# A helical minibinder against ribonuclease P protein

A tyrosine stands out from one helix of the ribonuclease P protein component of Oscillospiraceae, with lysines and arginines around it and a stretch of β-sheet alongside. A 71-residue minibinder lays two helices across this site. Every structure and every effect on binding described here comes from computation, and none has been measured.

Target sequence: MSDALTLKEKREFSRAYKRGRSFVSPLLVTYVIKNNSNNLRYGITTGKKIGKAVQRNRARRVIRAAFYMLEGNLKQGYDIVFVARGKTPYVKSTEVLSCMQSHLKTAGLIIED

Starting binder: PPLFTDKEEDELTFDAFMEFTEFMDDFAGTIVDRAKKAGASPAIVKQVQKKLLELHIALFKQLQEILDILD

Structure prediction before any mutation:
């Protein structure tokens, strides 16, 4: 099973922010945009006000864990950017999964067959 | 002619959306915290949180338009 590719450059994040669809919940902001490939790619950002490195790393871990639970059921050809919020480091990945799944379903990325 | 190079625009866009998200989190947190301290019911807090999320989405769309003007 291959993992989704990760976004690495600011221009990839900026494209999603500027041109993509956004979904906002108390635990997560999600941006989605089609790409020109057959790949699913994702990135995670944490703002400086989330906390110190421990809190930022936990926020990334819970978001990543939620994403891995979904990625096998997501369509290819999209870039996704997840943005942690202030509460994200303090919840379980299953709570993040719930809002992430809602965002991606509304965006049309969930495989429904 | 563009005001910014592609690299400058990408950096501005990245920074603007990060700062905006942090601002909205702080702003919404302040309103909700003060409502709770004033004794707002859980139902009222939930309604306020819903409106703050709607505001976030509306302002996000305006930020996209602002950055398009600078493009």
């Amino acid at each position: 099973m291959s993992d989704a590719l990760t976004l690495k450059e600011k221009r990839e994040f900026s494209r999603a922010y500027k041109r993509g669809r956004s979904f906002v919940s108390p635990l997560l902001v999600t941006y989605v945009i089609k790409n020109n490939s057959n790949n699913l790619r994702y990135g995670i950002t944490t703002g400086k006000k989330i906390g110190k490195a421990v809190q930022r790393n936990r926020a990334r871990r819970v978001i990543r864990a939620a994403f891995y639970m979904l990625e096998g059921n997501l369509k290819q050809g999209y870039d996704i950017v997840f943005v942690a919020r202030g509460k994200t480091p303090y919840v379980k990945s299953t709570e993040v999964l719930s809002c992430m799944q809602s965002h991606l379903k509304t965006a049309g990325l969930i495989i429904e067959d | 002619p563009p005001l910014f190079t592609d690299k400058e625009e990408d950096e501005l866009t990245f920074d603007a959306f990060m700062e905006f998200t942090e601002f909205m989190d702080d702003f919404a947190g302040t309103i909700v915290d003060r409502a709770k301290k004033a004794g707002a019911s859980p139902a009222i807090v939930k309604q306020v949180q819903k409106k703050l999320l709607e505001l976030h989405i509306a302002l996000f769309k305006q930020l996209q338009e602002i950055l398009d003007i600078l493009d």

Each round makes one or more mutations in the template, meaning the best binder so far, and is judged against it. Mutations are always in the binder.

## Around the target's helix and sheet

Q: Met18, on the binder's first helix, rests against the target's Thr46. Which way does the predicted affinity move with Met18Glu?

A: It stays about where it is, and the template is unchanged. The glutamate hydrogen-bonds to the target's Tyr17 and Thr45 and lies against Thr45. These bonds may only repay the cost of drawing a charged group out of water.

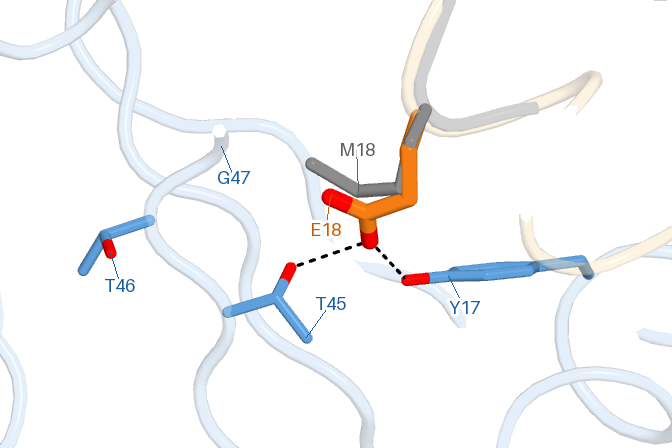
Met18Glu near the target's Tyr17, Thr45 and Thr46, with the old side chain gray, the new one orange and target residues blue. Only one of the repeated predictions is pictured each time, with dashes for its possible hydrogen bonds; only those that persist from model to model count as bonds in the text.

Q: His56, on the binder's second helix, touches Val24 in the target's sheet. With His56Leu, would the modelled complex be more or less stable?

A: Less stable, so histidine stays. The variant cannot be placed reliably on the target, which leaves no contacts to explain the loss.

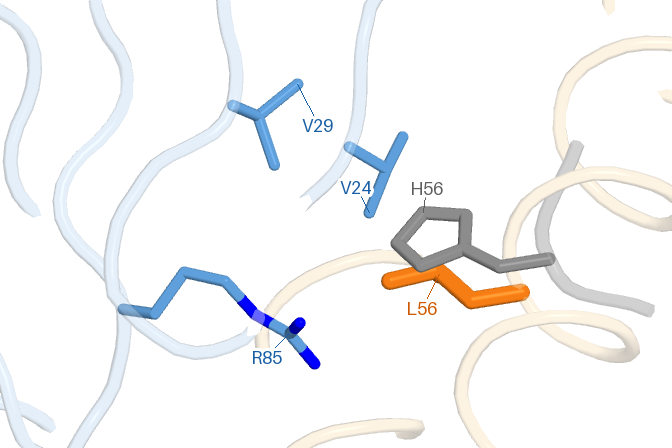
His56Leu with the target's Val24, Val29 and Arg85.

Q: Asp68, late in the binder's second helix, forms a salt bridge with the target's Lys18. Does Asp68Glu help or hurt predicted binding?

A: Neither, and aspartate is kept. The longer acid only grazes Lys18, and binder Gln64 loses its bond to that residue's backbone. New packing by the binder's Asp10, Thr13 and Phe17 may compensate.

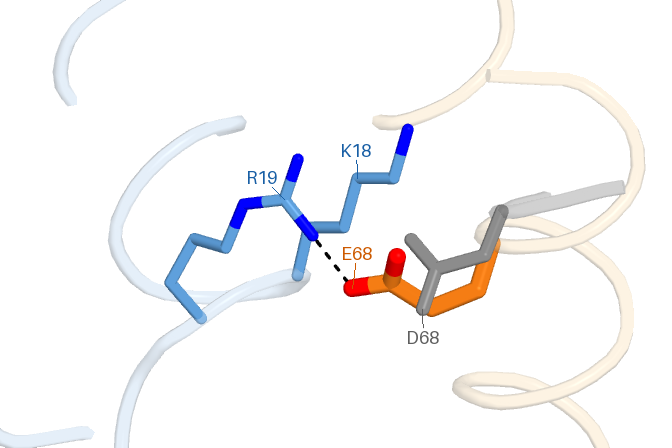
Asp68Glu beside the target's Lys18 and Arg19.

Q: Glu19, on the binder's first helix, hardly reaches the target's Lys48. Is Glu19Tyr expected to enhance or reduce affinity?

A: It is expected to do neither and is set aside. The tyrosine finds no lasting partner, suggesting that this position lies outside the working interface. Elsewhere, contacts are both gained and lost.

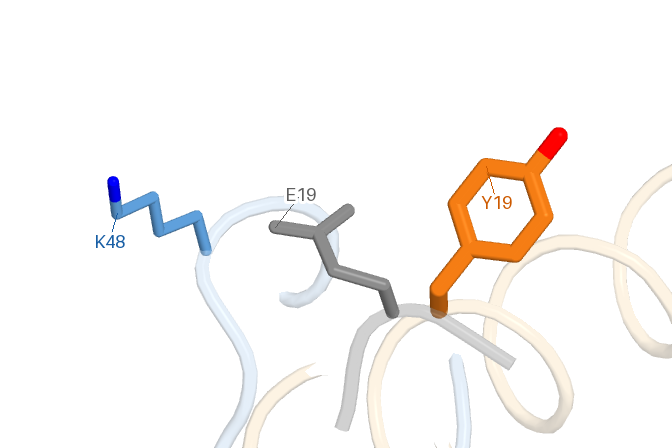
Glu19Tyr with the target's Lys48.

Q: Phe60, on the binder's second helix, lies against Ser22 and Tyr31 in the target's sheet. In which direction does Phe60Asn move the computed affinity?

A: Sharply upward, and this variant becomes the template. Asparagine hydrogen-bonds to both residues while staying against Tyr31, which binder Phe17 now touches too. The target presents hydroxyl groups here, so a compact amide probably suits it better than a ring that covers them without offering a good bonding partner.

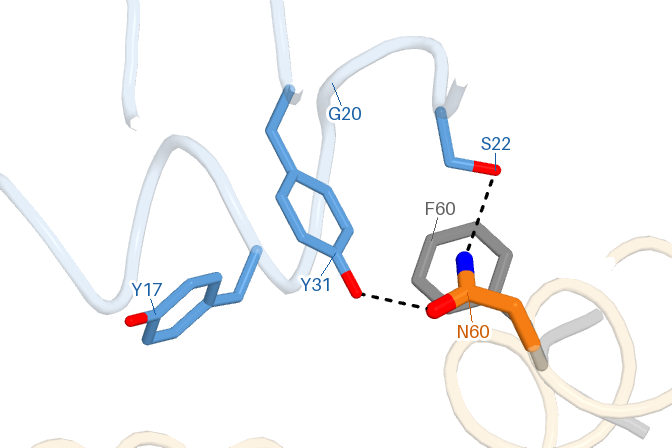
Phe60Asn with the target's Tyr17, Ser22 and Tyr31.

## The basic rim and the aromatic patch

Q: Asp26, on the binder's first helix, pairs its charge with the target's Lys49. If Asp26Glu goes in, is the complex predicted to be more or less stable?

A: About equally stable, so the template stands. Glutamate keeps the salt bridge and adds packing against the lysine. Either acid seems able to reach this flexible partner.

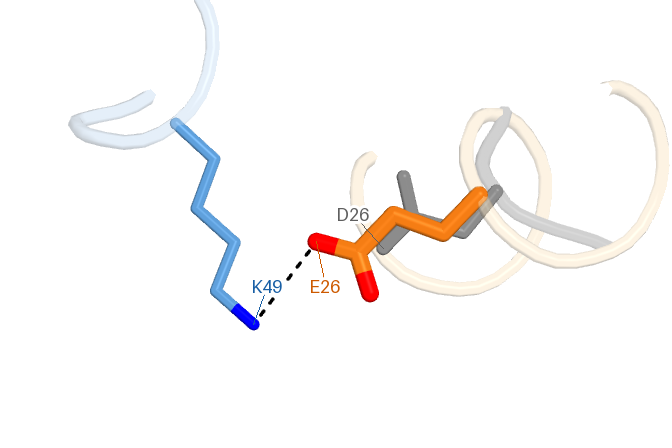
Asp26Glu beside the target's Lys49.

Q: On the binder's first helix, Phe17 touches the target's Tyr17 and Tyr31. Binder Glu22 lies against target Gly47 and Lys49 and bonds to the backbone of Lys48 and Lys49. Binder Asp25 forms a salt bridge with target Arg85 and bonds to the Gly86 backbone. Together, do Phe17Lys, Glu22Leu and Asp25Tyr help or hurt modelled binding?

A: They hurt badly and are dropped. No trustworthy bound arrangement emerges. Removing acids and adding a lysine plausibly works against so basic a surface, but this round cannot divide the blame.

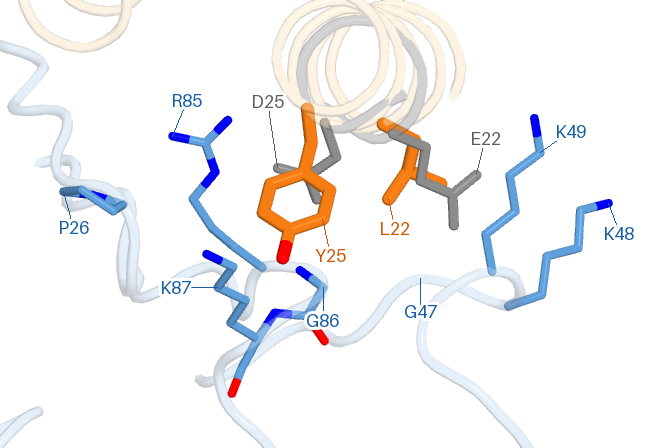
Glu22Leu and Asp25Tyr, with the variant laid onto the earlier design's pose, near the target's Lys48, Lys49, Arg85 and Gly86.

Q: The binder's Phe14, also on the first helix, nestles among the target's Lys10, Phe13, Tyr17 and Thr45. Binder Met18 touches target Thr45 and Thr46, while binder Glu22 holds the backbone of target Lys48 and Lys49. Are Phe14Gln, Met18Phe and Glu22Trp jointly expected to enhance or reduce affinity?

A: They are expected to reduce it greatly, and none is kept. Gln14 still reaches target Lys10 and Tyr17 but loses Phe13 and Thr45. The new phenylalanine meets target Gly47, and the tryptophan lies against Lys49, Ile50 and Gly86 without glutamate's backbone bonds. Lost aromatic burial and lost hydrogen bonds may both contribute.

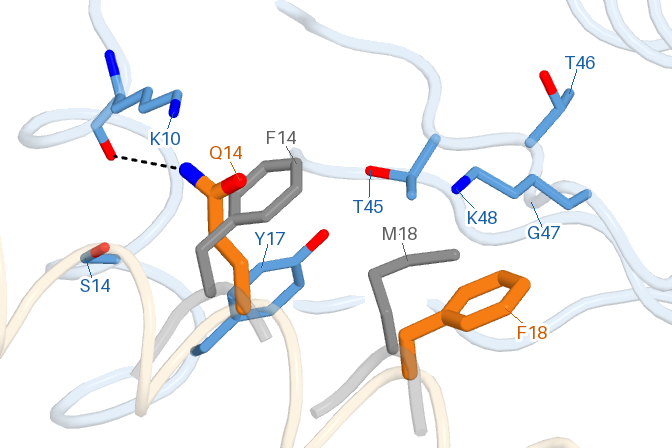
Phe14Gln and Met18Phe among the target's Lys10, Tyr17, Thr45 and Gly47.

## Along the binder's second helix

Q: Leu67, near the end of the binder's second helix, leans on the target's Lys18. Where does Leu67Pro take the predicted affinity?

A: Downward, so leucine remains. Proline scarcely meets Lys18, which also loses its salt bridges to binder Glu9 and Asp71. Lacking a backbone amide hydrogen, proline probably distorts the end of the helix.

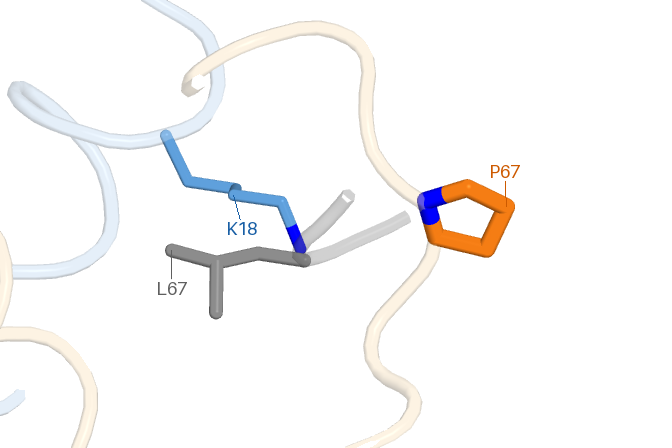
Leu67Pro next to the target's Lys18.

Q: The binder's Leu53 presses against the target's Val24, Ser25 and Pro26. Would Leu53Ala make the modelled complex more or less stable?

A: Much more stable, giving a new template. Alanine touches only Val24, and binder Gln49 now meets target Pro26. Some contacts disappear, including the bond from binder Asn60 to target Ser22. The contacts alone do not explain the gain, though a smaller side chain may let the helix settle with less crowding.

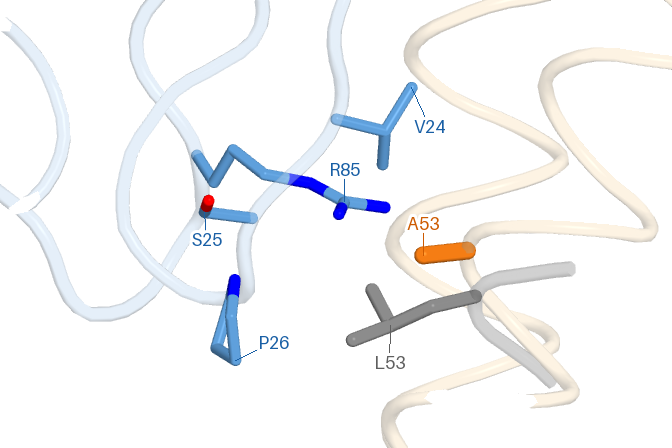
Leu53Ala facing the target's Val24, Ser25 and Pro26.

Q: The binder's Asn60 now touches and hydrogen-bonds to the target's Tyr31. Is Asn60Arg predicted to help or hurt?

A: It is predicted to hurt, and asparagine stays. Arginine leaves Tyr31 for the backbone of target Tyr17, Lys18 and Gly20, while binder Gln64 loses its bonds to those same residues. Despite a regained salt bridge from binder Asp68 to target Lys18, the long side chain seems mainly to displace a neighbor and bring positive charge to a basic patch.

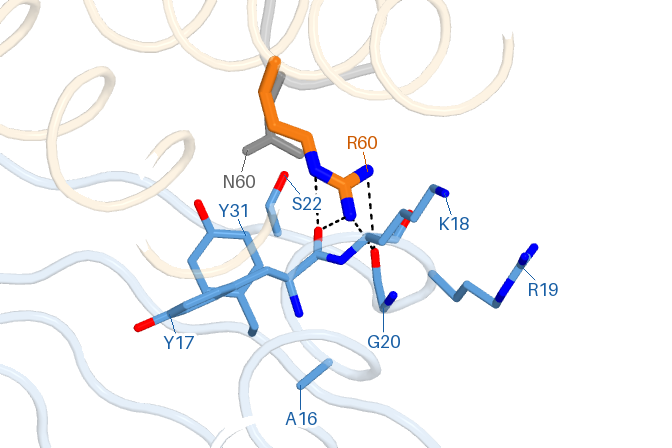
Asn60Arg with the target's Tyr17, Lys18, Gly20 and Tyr31.

## Center and edges of the binding face

Q: In this template, binder Asp26 only brushes the target's Lys49. Is Asp26Glu expected to be affinity-enhancing or affinity-reducing here?

A: Neither is expected, so aspartate stays. The longer side chain restores the salt bridge, but an ion pair competing with water is probably worth little.

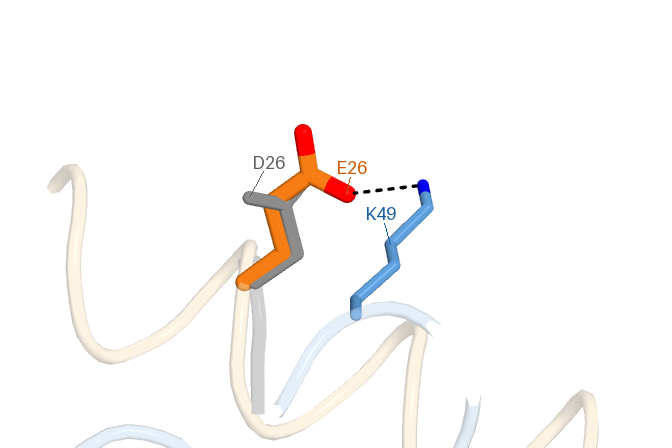
Asp26Glu and the target's Lys49.

Q: The binder's Phe17 sits against the target's Tyr17, Lys18 and Tyr31. Which way does the computed affinity go with Phe17Lys alone?

A: Steeply downward, and phenylalanine is retained. Lysine keeps only the contact with Tyr17, and binder Asn60 stops packing against target Tyr31. A ring likely fits between the tyrosines far better than a flexible cation close to target Lys18. This mutation could therefore account for much of the earlier loss alongside Glu22Leu and Asp25Tyr, although that does not clear those two.

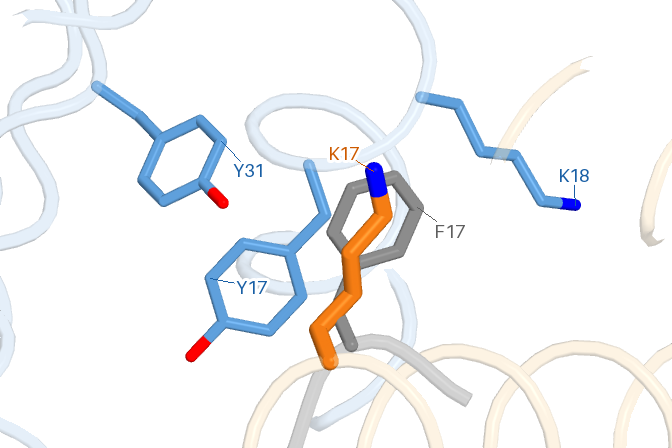
Phe17Lys among the target's Tyr17, Lys18 and Tyr31.

Q: Ile57, on the binder's second helix, contacts the target's Val24. With Ile57Val, would the predicted complex gain or lose stability?

A: It would be about as stable, and the template keeps isoleucine. Valine still reaches Val24, so the extra carbon appears to add little.

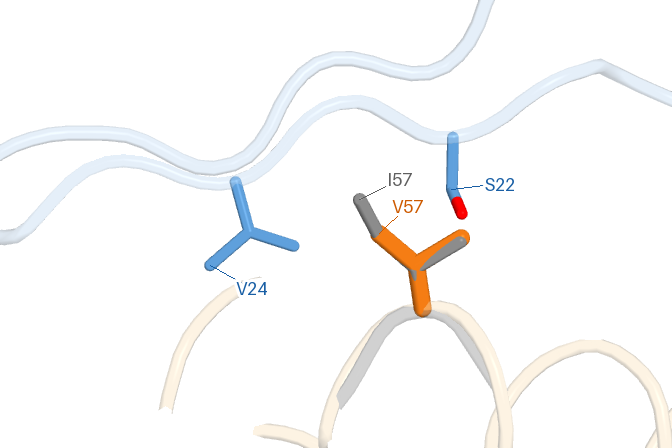
Ile57Val near the target's Ser22 and Val24.

Q: Asp10, early in the binder's first helix, lies against the target's Arg11 and has a backbone hydrogen bond with its Ser14. Does Asp10Glu help or hurt computed binding?

A: Neither, so it is not carried forward. Glutamate preserves these contacts, touches target Lys10 and bonds to the Arg11 backbone. The cost of ordering a longer side chain may cancel the additions.

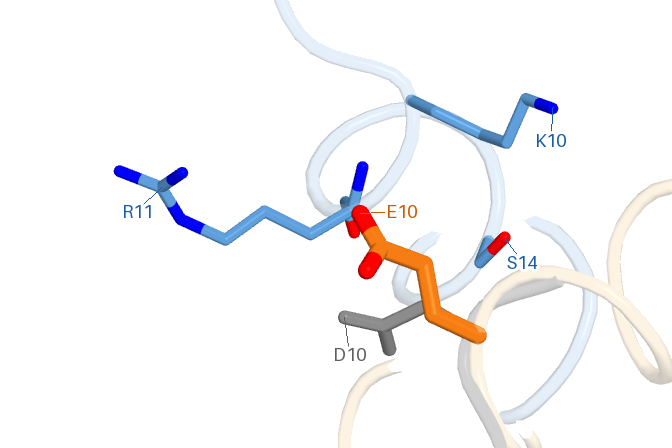
Asp10Glu with the target's Lys10, Arg11 and Ser14.

Q: On the binder's first helix, Glu9 forms a salt bridge with target Lys18, Thr21 skims target Tyr31 and Val83, and Asp26 just reaches target Lys49. Is the combination of Glu9Met, Thr21Asn and Asp26Glu expected to enhance or reduce affinity?

A: It is expected to enhance it, and all three enter the template. Methionine largely lets go of Lys18, asparagine bonds to Tyr31 and rests on Val83, and glutamate forms a salt bridge with Lys49. Since Asp26Glu alone makes little difference, the new bond to Tyr31 is an appealing explanation, but neither Thr21Asn nor Glu9Met is tested separately.

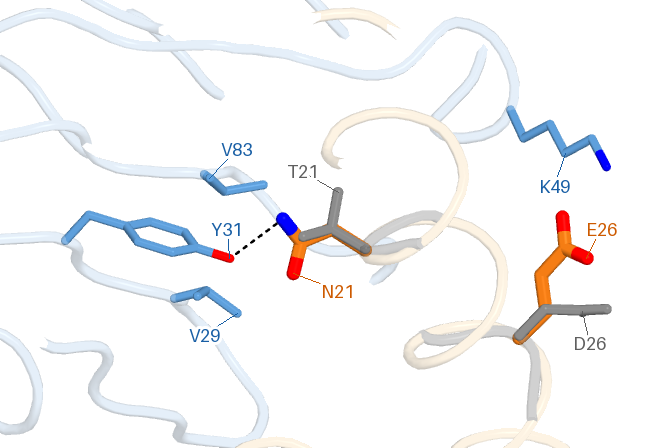
Thr21Asn and Asp26Glu with the target's Tyr31, Lys49 and Val83.

Q: The binder's Glu26 lies along the target's Lys49 and pairs with its charge. In which direction does Glu26Gln shift the predicted affinity?

A: It stays put, and glutamate remains. Glutamine keeps the packing and substitutes a hydrogen bond for the salt bridge, suggesting that charge matters little at this position.

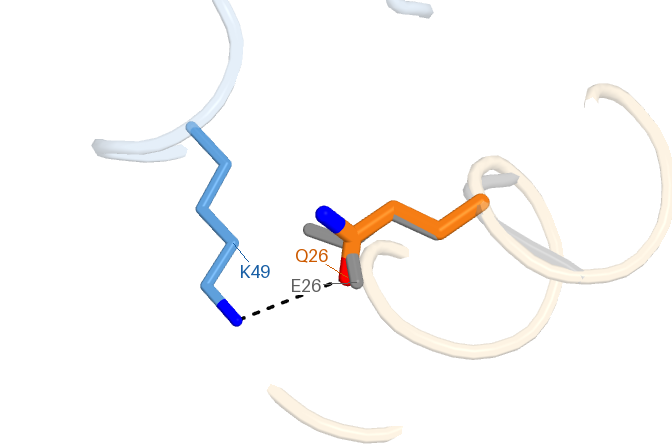
Glu26Gln beside the target's Lys49.

Q: Gln64, on the binder's second helix, bonds to the backbone of target Tyr17 and Gly20 and touches Lys18. Would Gln64Ser leave the modelled complex more or less stable?

A: About equally stable, so the template is unchanged. Serine touches Lys18 and bonds to its backbone instead, with some packing rearranged elsewhere. This stretch of target backbone apparently accepts either polar partner.

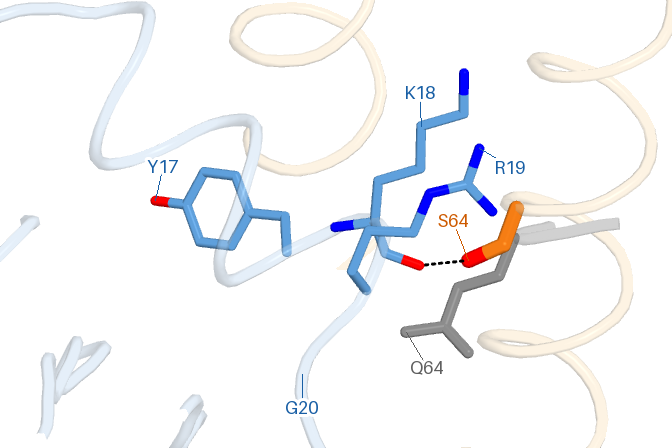
Gln64Ser with the target's Tyr17, Lys18 and Gly20.

## The whole interface

The best design carries Glu9Met, Thr21Asn, Asp26Glu, Leu53Ala and Phe60Asn. Its interface is modelled with confidence, and its predicted binding is far better than that of the starting binder.

Final binder: PPLFTDKEMDELTFDAFMEFNEFMDEFAGTIVDRAKKAGASPAIVKQVQKKLAELHIALNKQLQEILDILD

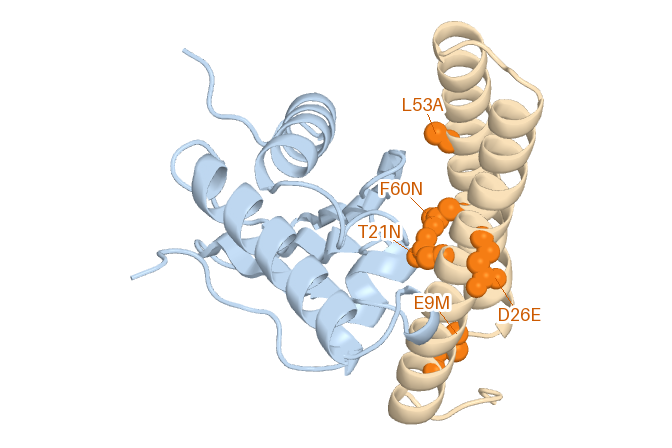
The final complex, with the target pale blue, the binder pale orange and side chains that differ from the start as orange spheres.

The predictions favor an aromatic center, with binder Phe14 and Phe17 gathered around the target's Tyr17. The evidence is direct for Phe17, whereas Phe14 is changed only in combination. Beside these rings, they favor short amides that bond to target Tyr31, clearly at binder position 60 and possibly at 21. Over target Val24, they prefer a small residue at binder position 53, histidine over leucine at 56, and either isoleucine or valine at 57.

At the basic rim, the best-ranked design keeps Glu22 and Asp25, which bond to the target's backbone, though their separate worth is untested. Binder positions 10, 26, 64 and 68 tolerate the polar swaps tried, and an added contact alone promises no gain. The predictions argue against positive charge at binder positions 17 and 60, bulk at 53 and 60, and proline at 67.